Scientist: A lone tryptophan sits in a strand of our target, nitrogen regulatory protein P-II 1 from Aeriscardovia aeriphila. The target reads: MKIVTAVIKPECLDACKTALAQAGVRGMTLTSVSGFGQEVGHSEVYRGARYNSDLITRVRIDVVSADEDADTLVNVLVEAAKTGNDGDGFIWVAPLDRVVRINTGDENEAAL

The starting minibinder, our first template, reads: GNYMEMKDKKDLEKYVKEAAKKYPKYISEKDAKELIKYIEEGDEERLEALIKRILKESGDYDLGMYLMALYYAYQQVNQ

The two are predicted to dock like this:
């Protein structure tokens, strides 16, 4: 089992979701991603918004996949998220030892 | 296009050293060692300061994002 993670521009999210669905992905985790925080003691109005605006505006997508599908999902995400400009983002792949679907107890590929 | 596959510290070291070879003007050997150390230790404060300096000096947003991606990827596999 693998986890495929992409950090992308927010404007590419809908295209990525559509492309992943067309590739048979049934679920994903979406997270707002910011850079590291600013100096401690700044007001909450100014925290993050002043210092790392470009980094704050990214979306992280996590998709669990079978080992044999990970390369395909990487290519799908690259195509959907590419603009050719700076800040298009990055994709990485990591191993997962075990995946369990909570509502069924199905494990690994059966959980997908 | 190459994507990062992160399994362990050896992969972390490989990717940081490759980045330093590609961007020798902005990532010294000392910076590479500190990146690996701060990522491995989870020292987010020192890591952020180092990445921000590299980003400011290079003006390369993709490089800054890549170094952050190394940290996130290592956190997923670091036990």
């Amino acid at each position: 089992m693998k986890i495929v993670t992409a950090v992308i521009k927010p404007e590419c999210l809908d295209a990525c979701k559509t492309a992943l669905a067309q590739a048979g992905v049934r679920g994903m985790t979406l997270t707002s991603v910011s850079g590291f925080g600013q100096e401690v003691g700044h007001s909450e109005v100014y925290r993050g918004a002043r210092y790392n605006s470009d980094l704050i505006t990214r979306v992280r997508i996590d998709v669990v996949s079978a080992d044999e599908d990970a390369d395909t999902l990487v290519n799908v995400l690259v195509e959907a998220a590419k603009t050719g400009n700076d800040g298009d983002g990055f994709i990485w792949v990591a191993p997962l030892d075990r995946v369990v679907r909570i509502n069924t107890g199905d494990e690994n590929e059966a959980a997908l | 296009g190459n994507y990062m596959e992160m399994k362990d510290k050896k992969d972390l070291e490989k990717y940081v050293k490759e980045a330093a070879k590609k961007y020798p003007k902005y990532i010294s050997e000392k910076d590479a060692k500190e990146l690996i150390k701060y990522i491995e230790e989870g020292d987010e404060e020192r890591l952020e300061a180092l990445i921000k300096r590299i980003l400011k000096e290079s003006g390369d947003y993709d490089l800054g994002m890549y170094l952050m991606a190394l940290y996130y990827a290592y956190q997923q596999v670091n036990q």

What are the outcomes based on?

Colleague: Every structure and effect is a computer prediction, with nothing measured in a lab. The starting design has no reliable placement on the target.

Scientist: What does Y61F do, in the binder's fourth helix?

Colleague: It is predicted to be neutral, so the template stays. With the hydroxyl gone, Phe61 settles against the target's Leu55 and Gly87, but that brings no clear gain.

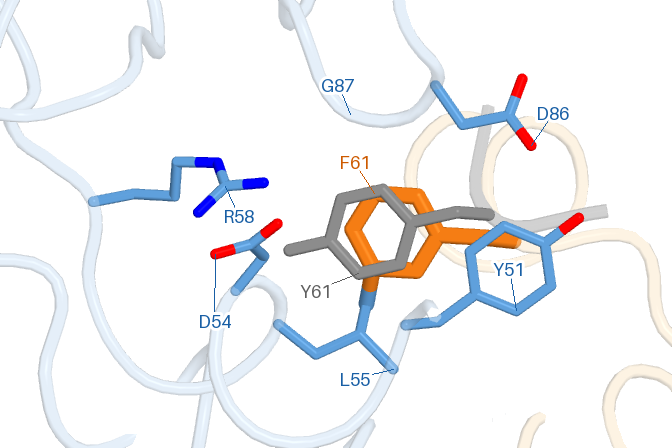
Y61F with the target's Leu55 and Gly87; in the close-ups, old side chains are gray, new ones orange and target residues blue. The close-ups each come from a single predicted structure, whose polar contacts are dashed; a bond that most other predictions lack is treated as absent in the text.

Scientist: And Y66D, in the same helix?

Colleague: It comes out behind in the prediction. A short, charged side chain replaces an aromatic ring, but neither version docks convincingly, so contacts cannot explain why.

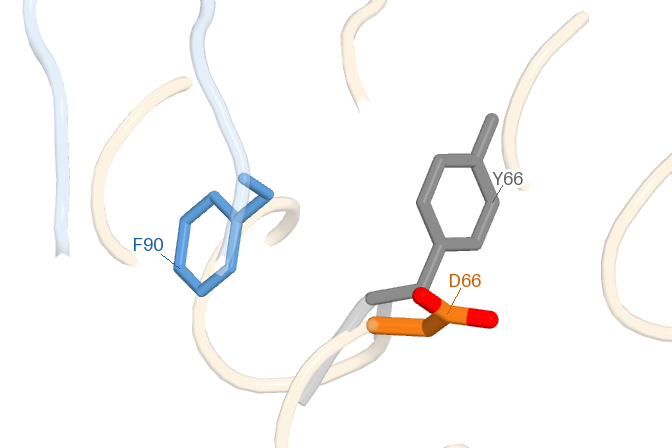
Y66D with the target's Phe90.

Scientist: What about M6Y, in a loop?

Colleague: Predicted affinity decreases. The binder's placement is as uncertain with the bulkier tyrosine as with methionine.

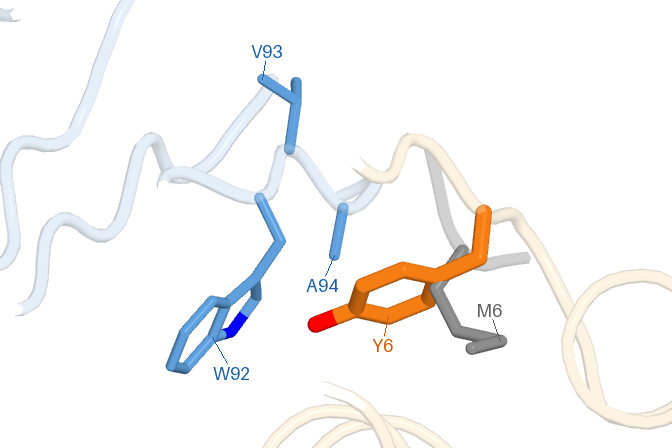
M6Y with the target's Trp92, Val93 and Ala94.

Scientist: How does M4R+D62N fare?

Colleague: The pair is predicted to be deleterious. It adds positive charge to the binder's first strand and removes negative charge from its fourth helix, with no dependable interface emerging.

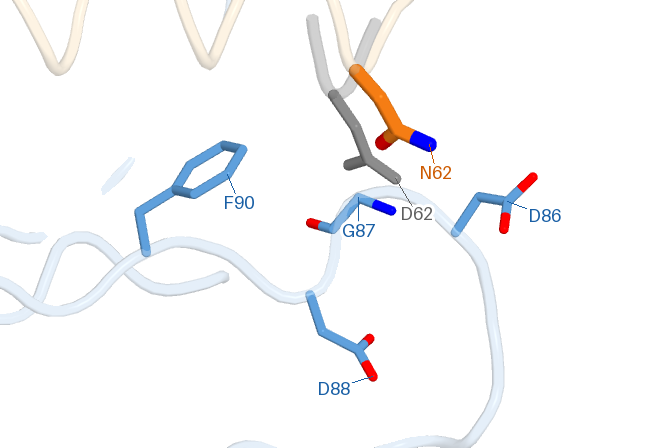
D62N with the target's Asp86, Gly87, Asp88 and Phe90.

Scientist: And M6L?

Colleague: The modelled interaction gets weaker. Leucine keeps the position hydrophobic, but there is still no settled complex to interpret. Met6 stays.

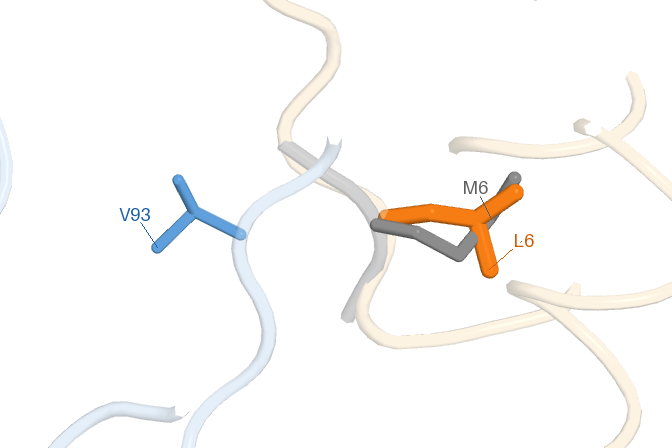
M6L with the target's Val93.

Scientist: What happens with E44D, in the third helix?

Colleague: The prediction is essentially unchanged. The side chain shortens but keeps its charge, and the docking remains unresolved. We still have the starting template.

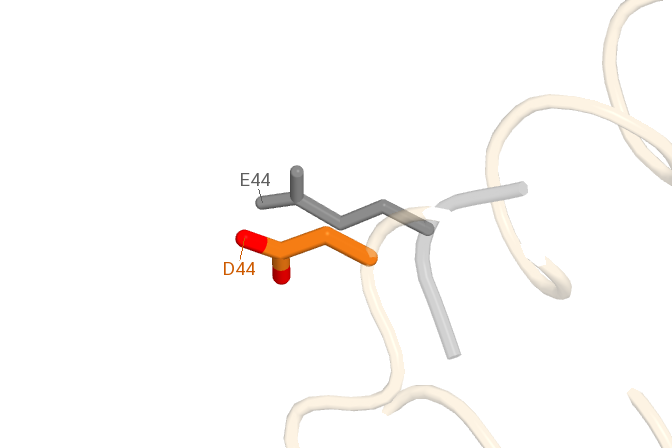
E44D, with no target residue near enough to show.

Scientist: The next round is M4F+Y61M. What does it give?

Colleague: It is predicted to stabilize the complex and becomes the template. The binder now has a defined position. Its Phe4 forms backbone hydrogen bonds with the target's Ile91 and Val93, as neighbouring strands do in a sheet, and packs against Trp92. Its Met61 rests on the target's Gly87. The aromatic contact plausibly steadies the strand pairing, though the two mutations share the credit.

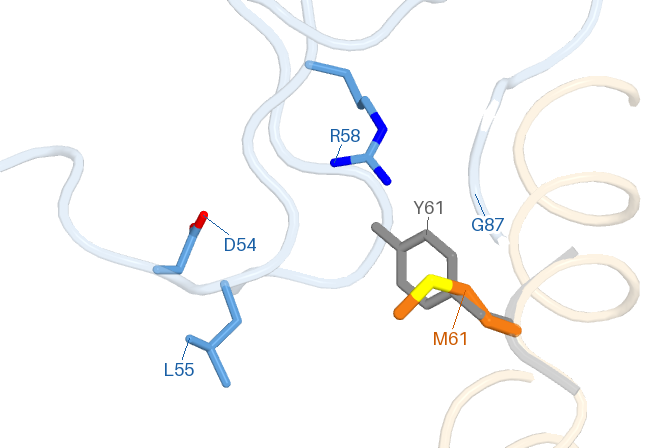
Y61M with the target's Leu55, Arg58 and Gly87.

Scientist: What about K52A+A73T?

Colleague: That comes out far behind in the prediction. In the template, Lys52 grazes the target's Phe36 and Ala73 lies against its Trp92; now the docking is no longer reliable. Branched threonine may crowd the tryptophan or strain the helix, but losing the lysine could also matter.

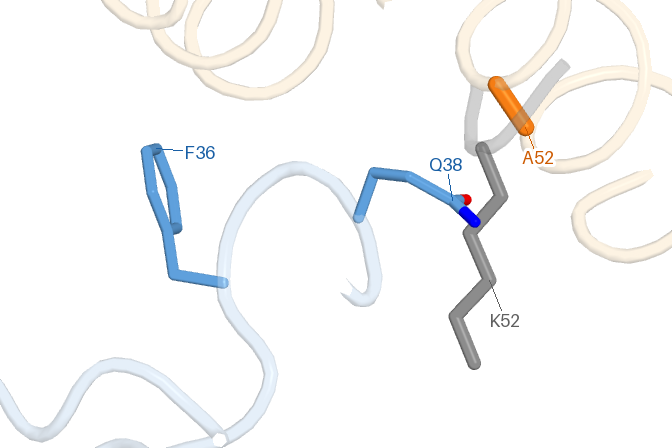
K52A with the target's Phe36 and Gln38.

Scientist: And L55H, in the third helix?

Colleague: Predicted affinity holds about level, so it is not kept. The binder's Leu55 has no consistent partner, and histidine only brushes the target's Gly37, Gln38 and Glu39. The binder's Met61 also picks up Asp86 on the target, without evident benefit.

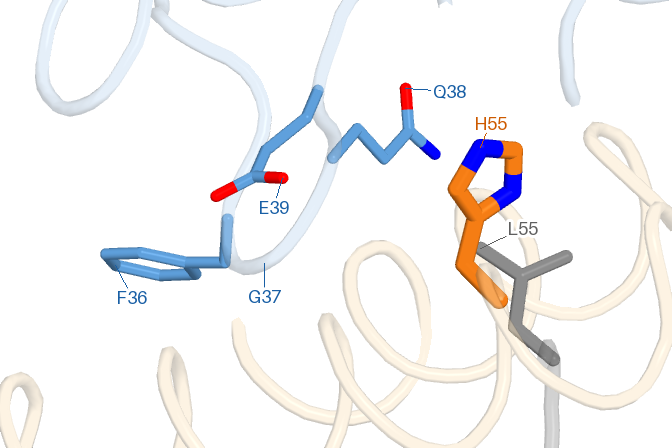
L55H with the target's Phe36, Gly37, Gln38 and Glu39.

Scientist: What does Y3F+F4L do to the first strand?

Colleague: It is predicted to destabilize the complex severely. The template's Tyr3 packs against the target's Val74, Ile91 and Val93, beside the pairing made by Phe4. After the swaps, no trustworthy placement remains. Leucine may be a poor substitute for a flat ring against Trp92, although the missing tyrosine hydroxyl cannot be ruled out.

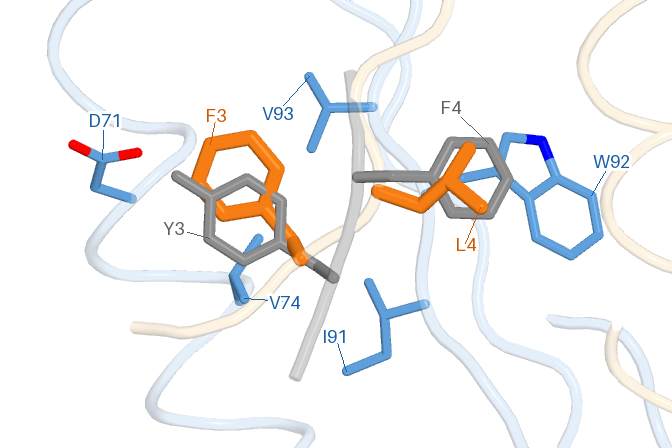
Y3F+F4L with the target's Val74, Ile91, Trp92 and Val93.

Scientist: How about E44F?

Colleague: It makes no real difference to the prediction, and the template stands. Neither glutamate nor phenylalanine holds a contact with the target here, so the ring apparently has nothing to pack against. The binder's Met61 again reaches the target's Asp86.

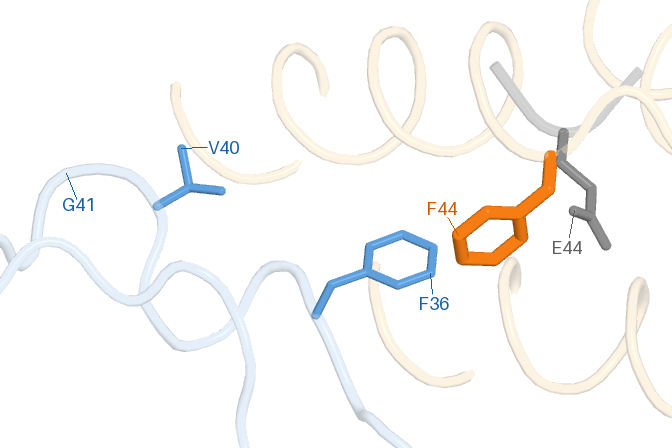
E44F with the target's Phe36, Val40 and Gly41.

Scientist: And F4W+I51G?

Colleague: Predicted affinity drops. The docking turns uncertain, including Phe4's strand pairing and Ile51's contact with the target's Phe36. Tryptophan might be too large, while glycine removes a hydrophobic side chain and tends to loosen helices. Either could be responsible.

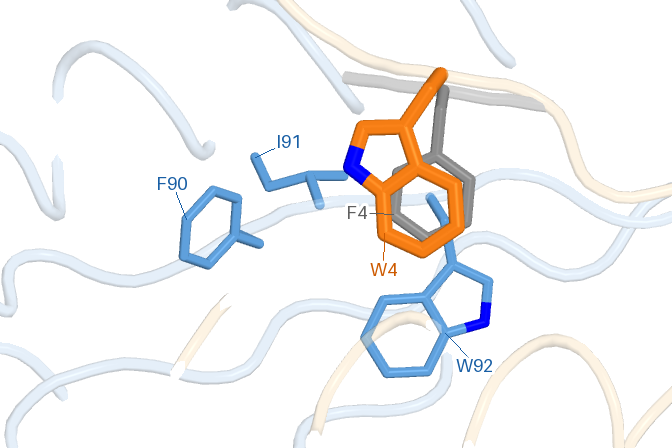
F4W with the target's Phe90, Ile91 and Trp92.

Scientist: What comes of L55H+Y72M?

Colleague: The modelled interaction gets stronger, and this becomes the template. His55 now packs against the target's Val40, while Met72 takes over Tyr72's contact with Trp92. Since L55H alone is neutral in the prediction, the gain probably comes from Met72 or the combination. A flexible methionine may fit around the tryptophan better than a rigid tyrosine.

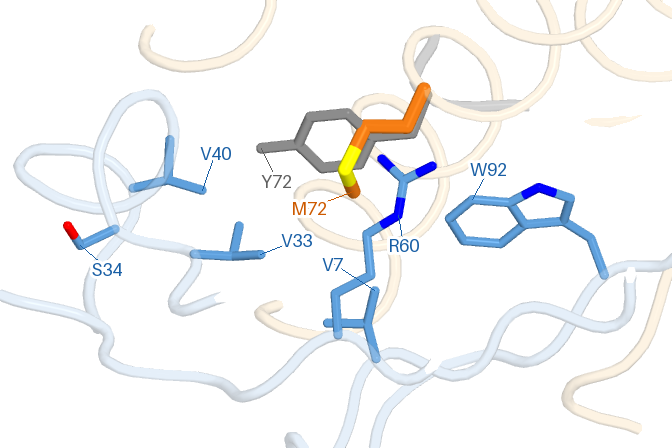
Y72M with the target's Val7, Val40, Arg60 and Trp92.

Scientist: What about F4N on its own?

Colleague: Predicted affinity decreases sharply. Asn4 keeps the backbone hydrogen bond to the target's Val93 but loses both the bond to Ile91 and the packing on Trp92. A new salt bridge from the binder's Glu5 to the target's Lys2 does not compensate. This isolates position 4, and suggests that the phenyl ring helps hold the backbone in place.

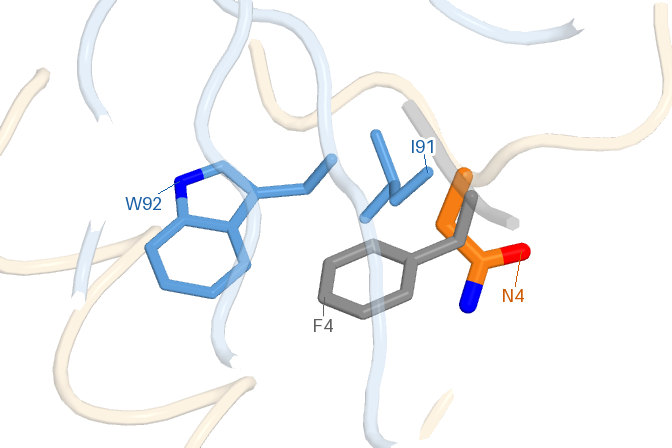
F4N with the target's Ile91 and Trp92.

Scientist: And E48P+V77A?

Colleague: They are predicted to be deleterious together. Pro48 skims the target's Phe36 just as Glu48 does, while Ala77 loses valine's light touch on Ala94 and Pro95. The binder's Gln76 gains a contact with the target's Ile3. These changes are small, so proline disturbing the third helix is a possible cause.

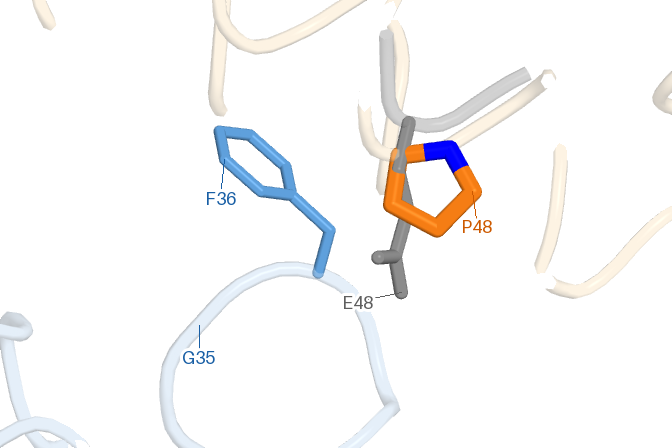
E48P with the target's Gly35 and Phe36.

Scientist: How does Y66F+A73P do?

Colleague: The modelled interaction gets much weaker. The template's Tyr66 and Ala73 lie against the target's Phe90 and Trp92 respectively, and the variant has no credible docking. Proline lacks the backbone NH that a helix needs, making it the likelier culprit, though it is not tested alone.

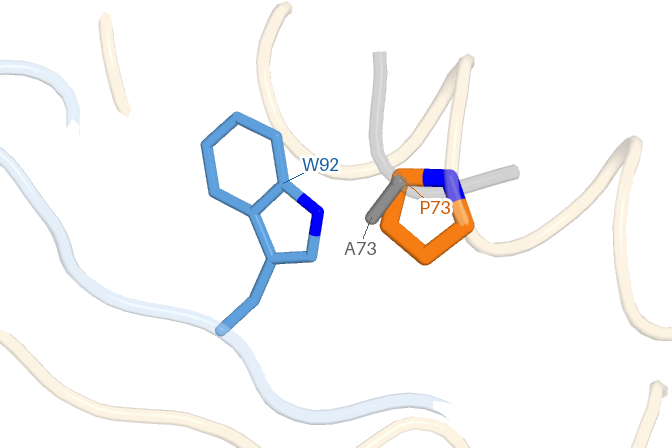
A73P with the target's Trp92.

Scientist: What about Y66L?

Colleague: It falls behind in the prediction, so Tyr66 stays. Leucine still touches the target's Phe90, so simply reaching it seems insufficient. Tyrosine's broader ring or its hydroxyl may contribute, which would also fit the Y66D result.

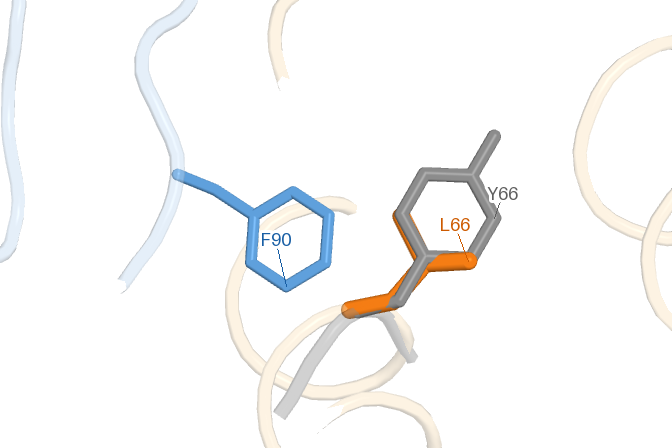
Y66L with the target's Phe90.

Scientist: And Y3V?

Colleague: Predicted affinity increases, and the mutation is kept. Val3 retains the packing on the target's Val74 and Ile91 but gives up Val93. Fewer contacts do not explain a gain; perhaps valine's preference for strands, or its compact shape, suits this spot.

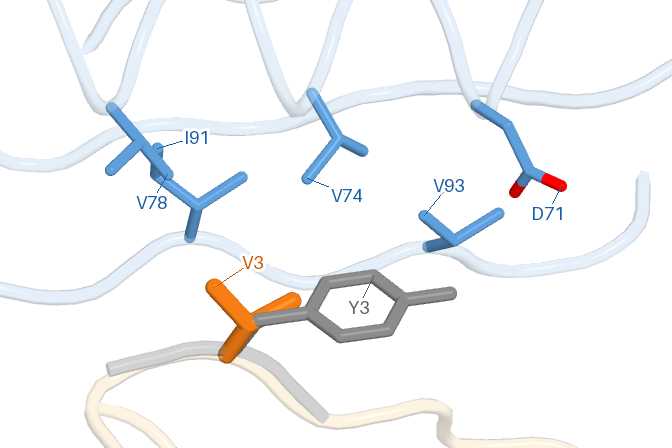
Y3V with the target's Val74, Val78, Ile91 and Val93.

Scientist: Which design is best overall?

Colleague: The one carrying Y3V+M4F+L55H+Y61M+Y72M. It comes out far ahead of the start in the prediction, with a confidently modelled interface: GNVFEMKDKKDLEKYVKEAAKKYPKYISEKDAKELIKYIEEGDEERLEALIKRIHKESGDMDLGMYLMALYMAYQQVNQ

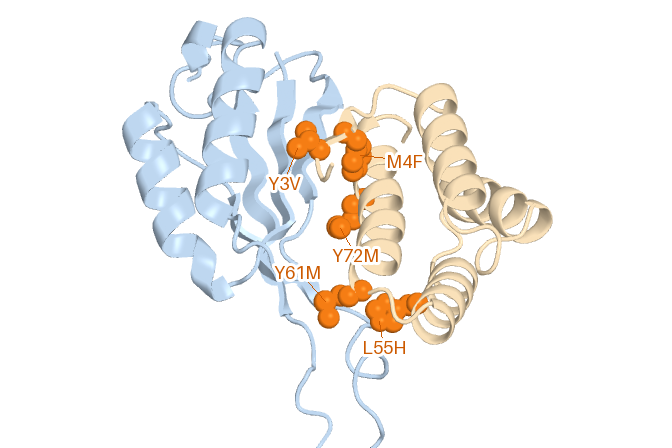
The final complex, with the target pale blue, the binder pale orange and side chains that differ from the start as orange spheres.

Scientist: So what does this target want from a binder?

Colleague: The predictions favor a strand paired with its own, backed by helices covering its exposed aromatic rings. The binder's Asn2, Phe4 and Met6 make backbone hydrogen bonds along the target's Ile91 and Val93. Compact, hydrophobic valine is preferred at binder position 3, and phenylalanine at position 4, against Trp92.

The fourth helix surrounds that tryptophan with small Ala69 and Ala73, flexible Met72 and the hydrogen-bonding Gln76. Its Met65 and Tyr66 cover the target's Phe90, and its Met61 meets Ile56 and Gly87. From the third helix, Ile51, Lys52 and His55 pack on the target's Phe36. Several of these positions are never varied alone, so their preferences are less certain.

The predictions argue against asparagine at binder position 4, and against leucine or aspartate at 66. More tentatively, since they come from paired mutations, they disfavor leucine or tryptophan at 4, threonine at 73, and proline or glycine within the contacting helices.